Scientist: The target is an LPS biosynthesis-related glycosyltransferase from Streptosporangiaceae, with this sequence: MTGLFVGGVEHIAVLQPGALADLLLALPGIEALKHAYPAATITVLGRDWHVPFLRGRPGPVDDVIALPPISGVSSAACGFSAPADLVGELRGRRFDIAVRMSGGGGGCDSFVRGLGAALTAGPCAPGFVRLDRWIPYVDHQHETLRSLEVAGLLGAAVVEIEPRIAVVKNDWAELNRRAGRLPKGLVAVNPGAADHRRRWPLERFAEVADRLGRPVVVTGTGPERETVERMTSAMKRPAMVVVDELSLGGMAALYAACDLLISGEGDPRHLAAATGTPTVGIYWCADMLRRGPLTRGHHRPLISWTARSPEPDGEAGPGSWVDDVTVDDVLEQAEDLLR

The starting minibinder is: MKIEFDVEIYPEYKLAALDMTIKEEDGKPLSKEKAKKVNEILAEIIEETIKEYNAKPKGPIVFGYDLVILDLIIDLDEFIEFLKSLIEKIEEKL

Colleague: All structures and binding outcomes here are computed predictions, with no measurements behind them.

Scientist: What happens when the binder takes Y13E+K58N+P60V?

Colleague: Predicted binding is greatly reduced. Originally, binder Tyr13 rests on target Pro126 and Gly127, Lys58 touches target Phe128 and hydrogen-bonds to the Gly127 backbone, and Pro60 meets target Val73 and Ser110. The variant cannot be placed reliably, so its contacts are unknown and no single loop mutation can be blamed.

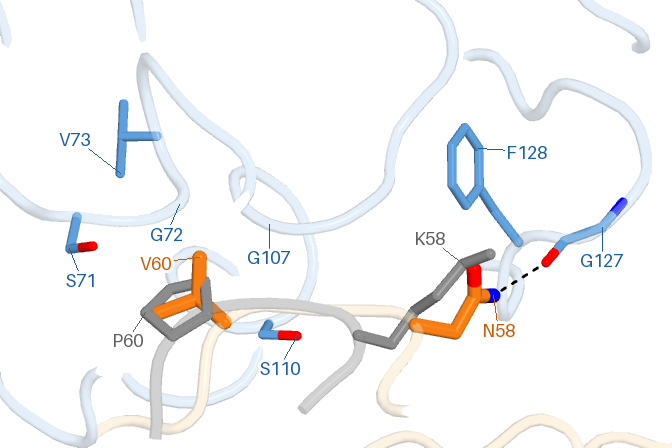
P60V and K58N, with old side chains gray, new ones orange, and target residues including Val73, Ser110, Gly127 and Phe128 blue. In every panel, a dashed line is a polar contact in that particular model; only those that persist from model to model count as bonds in the text.

Scientist: And P60L+D71F?

Colleague: It comes out far behind the starting design, with no dependable pose. Phenylalanine cannot keep the salt bridge from binder strand residue Asp71 to target Arg113. Losing proline may also loosen the loop whose backbone hydrogen-bonds to target Ser110.

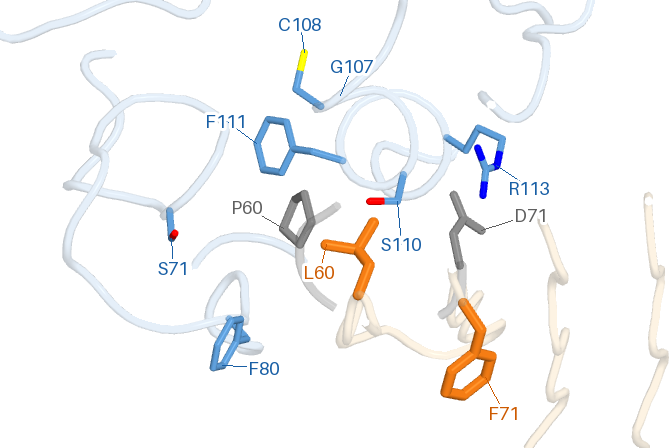
P60L and D71F overlaid on the earlier pose, near target Ser110, Phe111 and Arg113.

Scientist: How does L15F+I61M+F63I fare?

Colleague: The modelled interaction gets much weaker. Binder Leu15, on the second strand, originally lies against target Phe128 and Val129. In the binder loop, Ile61 forms backbone hydrogen bonds with target Phe80 and Ala82, while Phe63 covers target Ser81 and Ala84. All stay hydrophobic, so shape may be the problem, but the new arrangement is uncertain.

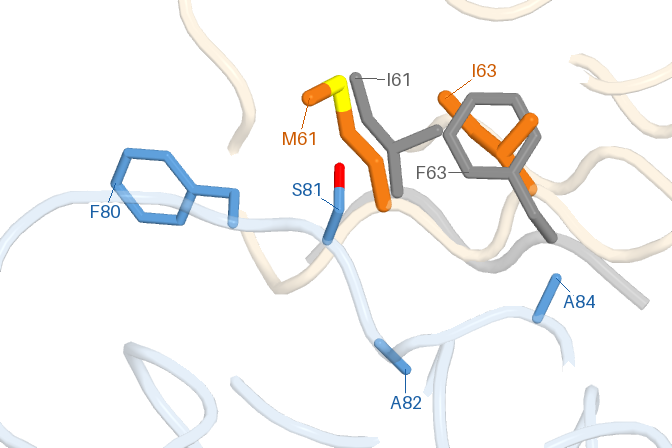
I61M and F63I beside target Phe80, Ser81, Ala82 and Ala84.

Scientist: What about Y10I+V62P?

Colleague: By the model, it is far less likely to bind, and no clear pose emerges. Binder Tyr10, on the first strand, only grazes target Val129 and Arg130, whereas loop residue Val62 sits against target Val87 and Ser110. Proline restricts the backbone and could distort that loop.

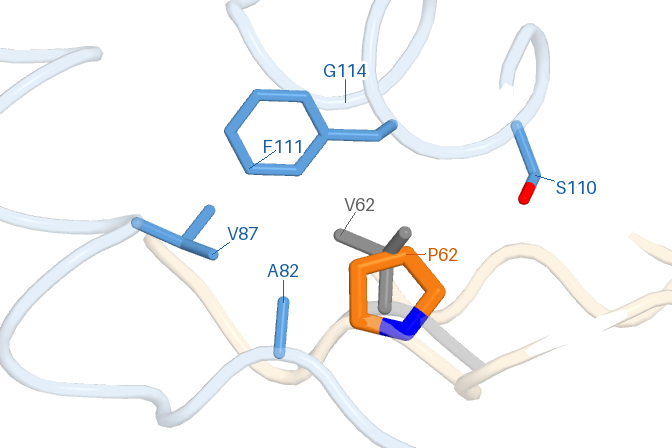
V62P overlaid on the earlier pose, near target Val87, Ser110 and Phe111.

Scientist: What does L15G+V62M do?

Colleague: Predicted binding is weaker. Binder Met62 keeps valine's partners and adds target Ala82, Phe111 and Gly114, but Gly15 gives up target Phe128 and Val129. Among other shifts, the salt bridge from binder Asp66 to target Arg91 disappears, and one forms from binder Asp19 to target Arg113. Stripping the strand's side chain may cost more than methionine adds.

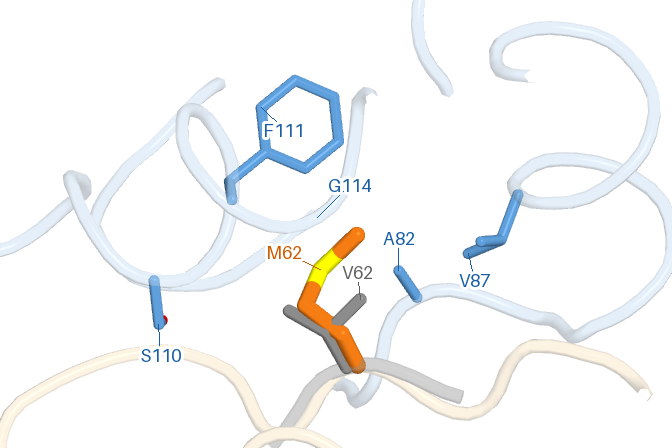
V62M among target Ala82, Val87, Ser110, Phe111 and Gly114.

Scientist: And K58I by itself?

Colleague: This step comes out behind. Binder Ile58 still touches target Phe128 but lacks lysine's hydrogen bond to the Gly127 backbone. Gains elsewhere, including binder Tyr10 against target Val129, do not compensate. A bulky nonpolar side chain may suit this loop position poorly.

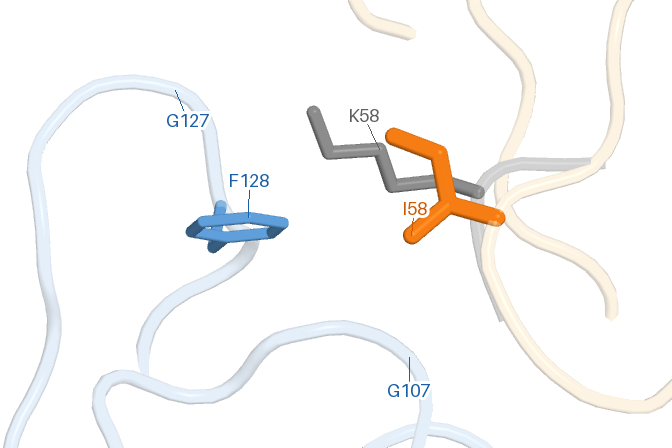
K58I near target Gly107, Gly127 and Phe128.

Scientist: How about L15T+I69A+D71N?

Colleague: Predicted binding is sharply reduced, and the binder's placement is unresolved. These strand mutations take hydrophobic bulk from Leu15, which faces target Phe128 and Val129, and from Ile69, which faces target Ser110 and Arg113. They also neutralize the charge paired with Arg113. Any of these could matter.

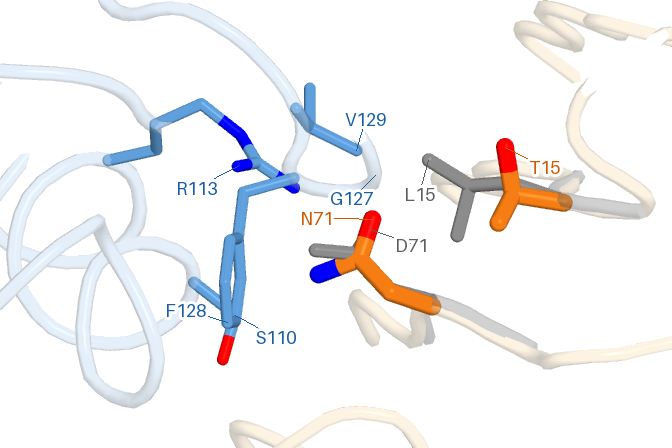
D71N and L15T overlaid on the earlier pose, near target Arg113, Phe128 and Val129.

Scientist: What comes of I61T+F63Y?

Colleague: It falls far behind in the prediction. Both mutations add hydroxyls to the loop that runs along target Phe80 to Ala84, and burying those without partners can be costly. Without a trustworthy pose, that remains a guess.

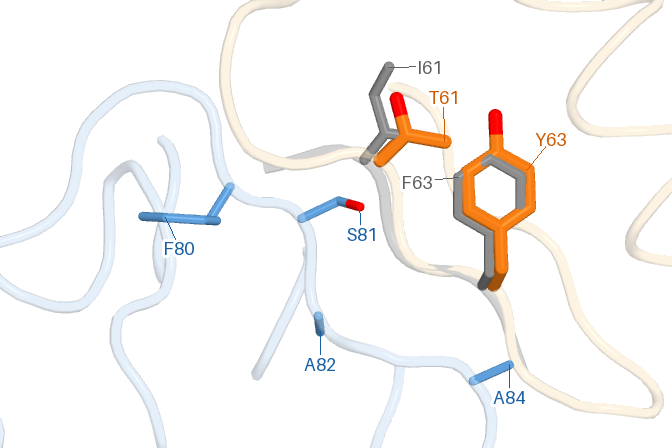
F63Y and I61T beside target Phe80, Ser81, Ala82 and Ala84.

Scientist: And A17L alone?

Colleague: The modelled interaction gets weaker. Binder Ala17, on the second strand, already reaches target Val129 with just a methyl group. Leucine may crowd that spot, though its own contacts cannot be read with confidence.

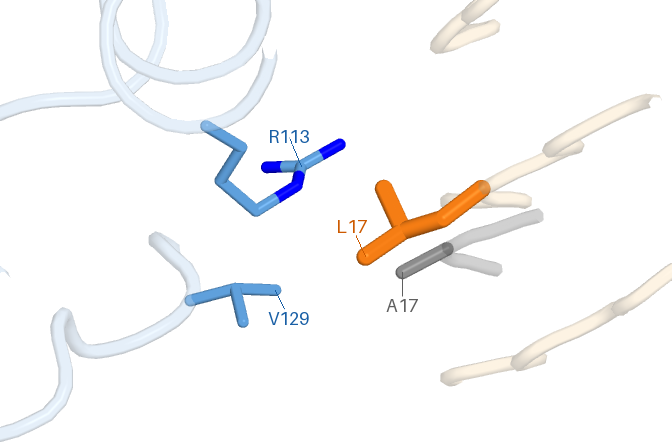
A17L near target Arg113 and Val129.

Scientist: What happens with F63L+Y65R+I69M?

Colleague: Predicted binding is much weaker, with no settled pose. Binder loop residue Tyr65 originally lies on target Ala84 and Gly88 and hydrogen-bonds to Asp85. Arginine could in principle pair with that aspartate, but it sacrifices the ring. The other mutations reshape side chains facing target Ala84, Ser110 and Arg113, so the causes cannot be separated.

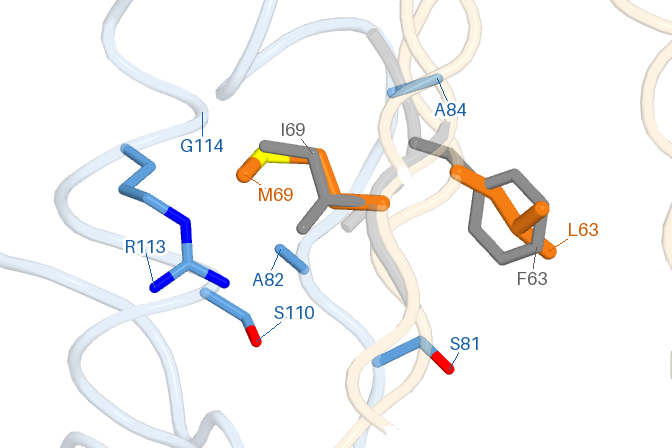
I69M and F63L near target Ser81, Ala84, Ser110 and Arg113.

Scientist: How does K58Q+G64Y compare?

Colleague: The model makes it much less likely to bind and cannot position it reliably. Glutamine removes the binder's charge beside target Gly127 and Phe128. Binder Gly64 only brushes target Val87, and its loop may need glycine's small size or flexibility.

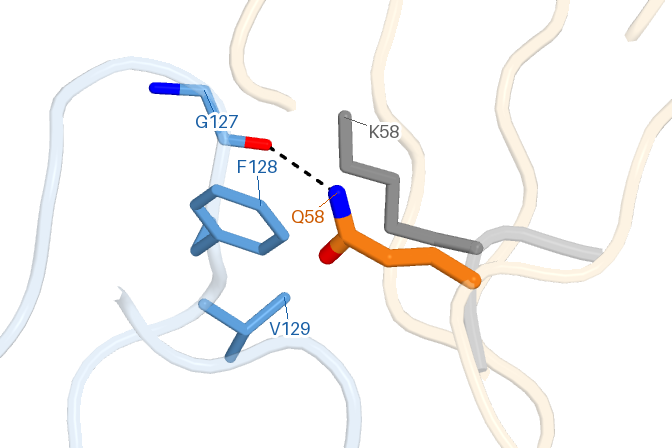
K58Q beside target Gly127, Phe128 and Val129.

Scientist: And K58F+G64V?

Colleague: Predicted binding is again greatly reduced, leaving the new contacts unknown. Phenylalanine's side chain cannot make lysine's hydrogen bond to target Gly127, and valine may strain the loop. Neither step changes binder Gly64 alone, so its importance is only an inference.

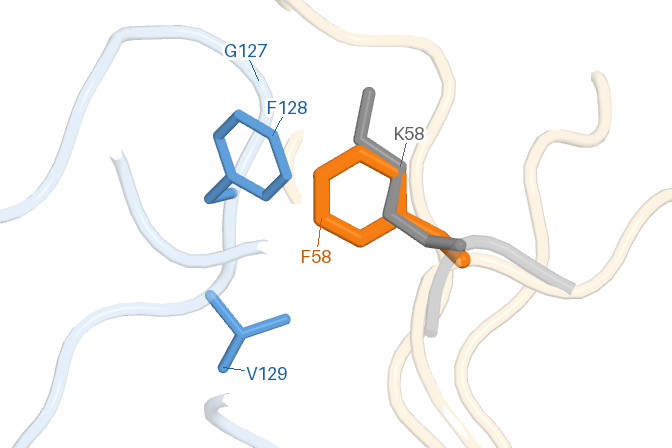
K58F overlaid on the earlier pose, beside target Gly127, Phe128 and Val129.

Scientist: What does L67I do?

Colleague: Predicted binding is improved, and this replaces the starting design as the current lead. On the binder's third strand, Leu67 only skims target Arg91 and Gly114, whereas Ile67 settles against Arg91. Branching nearer the backbone may suit both the strand and arginine's hydrocarbon stem. Binder Tyr65 also trades packing against target Gly88 for Asp85, and binder Phe63 eases off target Ala84.

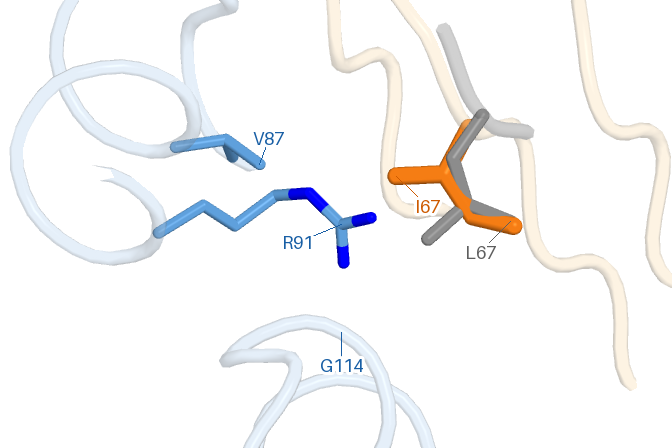
L67I near target Val87, Arg91 and Gly114.

Scientist: What about adding K58S+V62I to that?

Colleague: It comes out ahead and becomes the current lead. In the preceding lead, binder Val62 rests only on target Val87, while Ile62 also reaches Ser110 and Phe111. Binder Ser58 exchanges lysine's packing against target Phe128 for glancing contact, and binder Tyr10 gains target Arg130. Fuller hydrophobic packing at 62 is a plausible reason, though neither mutation is isolated.

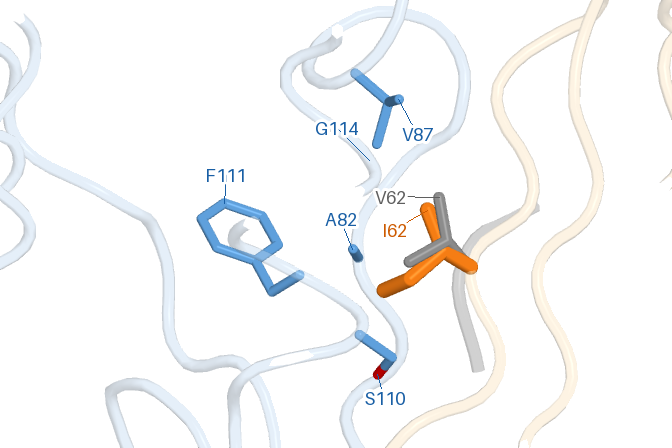
V62I among target Ala82, Val87, Ser110, Phe111 and Gly114.

Scientist: And E8T+N39H+F63V on top?

Colleague: The modelled interaction gets stronger, so all three are kept. On the binder's first helix, His39 leans on target Ala84, which Asn39 hardly reaches. Binder Val63, like Phe63 before it, makes only light contact there, and strand position 8 has no steady contact either way. Binder Pro60 gains packing with target Val73 and Cys108, as does binder Asp66 with target Arg91. The histidine ring or a resettled loop could be responsible.

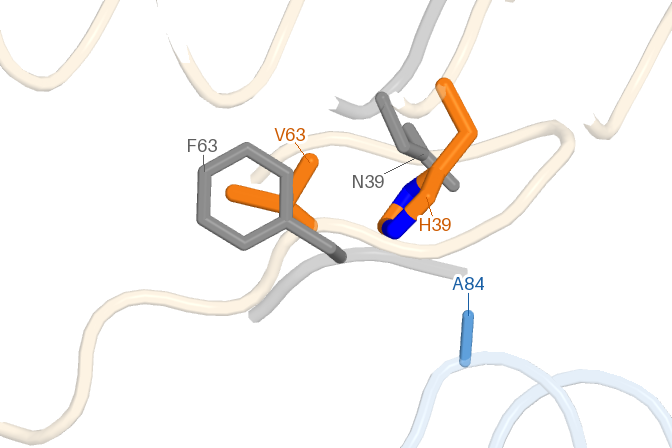
F63V and N39H beside target Ala84.

Scientist: Which design is best overall?

Colleague: The one carrying E8T+N39H+K58S+V62I+F63V+L67I, whose predicted binding is much stronger than the starting design's, with a confidently modelled interface: MKIEFDVTIYPEYKLAALDMTIKEEDGKPLSKEKAKKVHEILAEIIEETIKEYNAKPSGPIIVGYDIVILDLIIDLDEFIEFLKSLIEKIEEKL

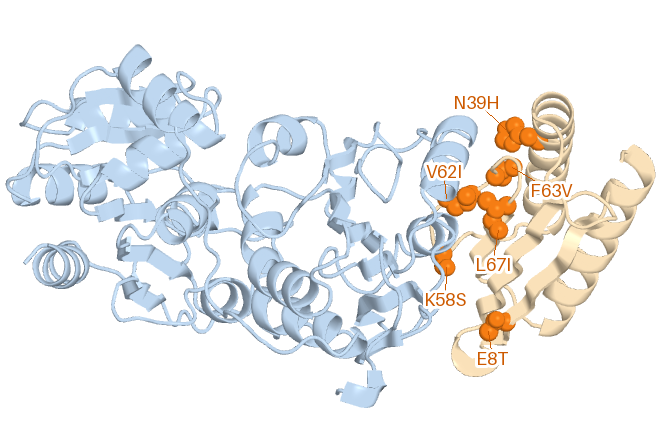
The whole final complex, with the target pale blue, the binder pale orange, and side chains that differ from the start as orange spheres.

Scientist: So what does this target want from a binder?

Colleague: The predictions favor closely fitted hydrophobic side chains, with acidic partners for the target's arginines. Binder Tyr10, Tyr13, Leu15 and a small Ala17 cover target Pro126 to Arg130. Binder Asp19 and Asp71 pair with target Arg113, and binder Asp66 with target Arg91, while the binder's Ile69 and Ile67 lie against those same arginines.

In the binder loop, they favor Pro60 against target Gly72, Val73 and Cys108, its backbone bonded to Ser110, and isoleucine at 62 against target Val87, Ser110 and Phe111. The rings of binder His39 and Tyr65 cover target Ala84, and the tyrosine hydrogen-bonds to target Asp85.

The clearest things to avoid are leucine at 17 and isoleucine at 58, since each weakens predicted binding alone. Replacing binder Leu15, Pro60, Ile61, Gly64, Ile69 or Asp71, or putting proline at 62, also looks unfavorable, although that evidence comes only from combined mutations.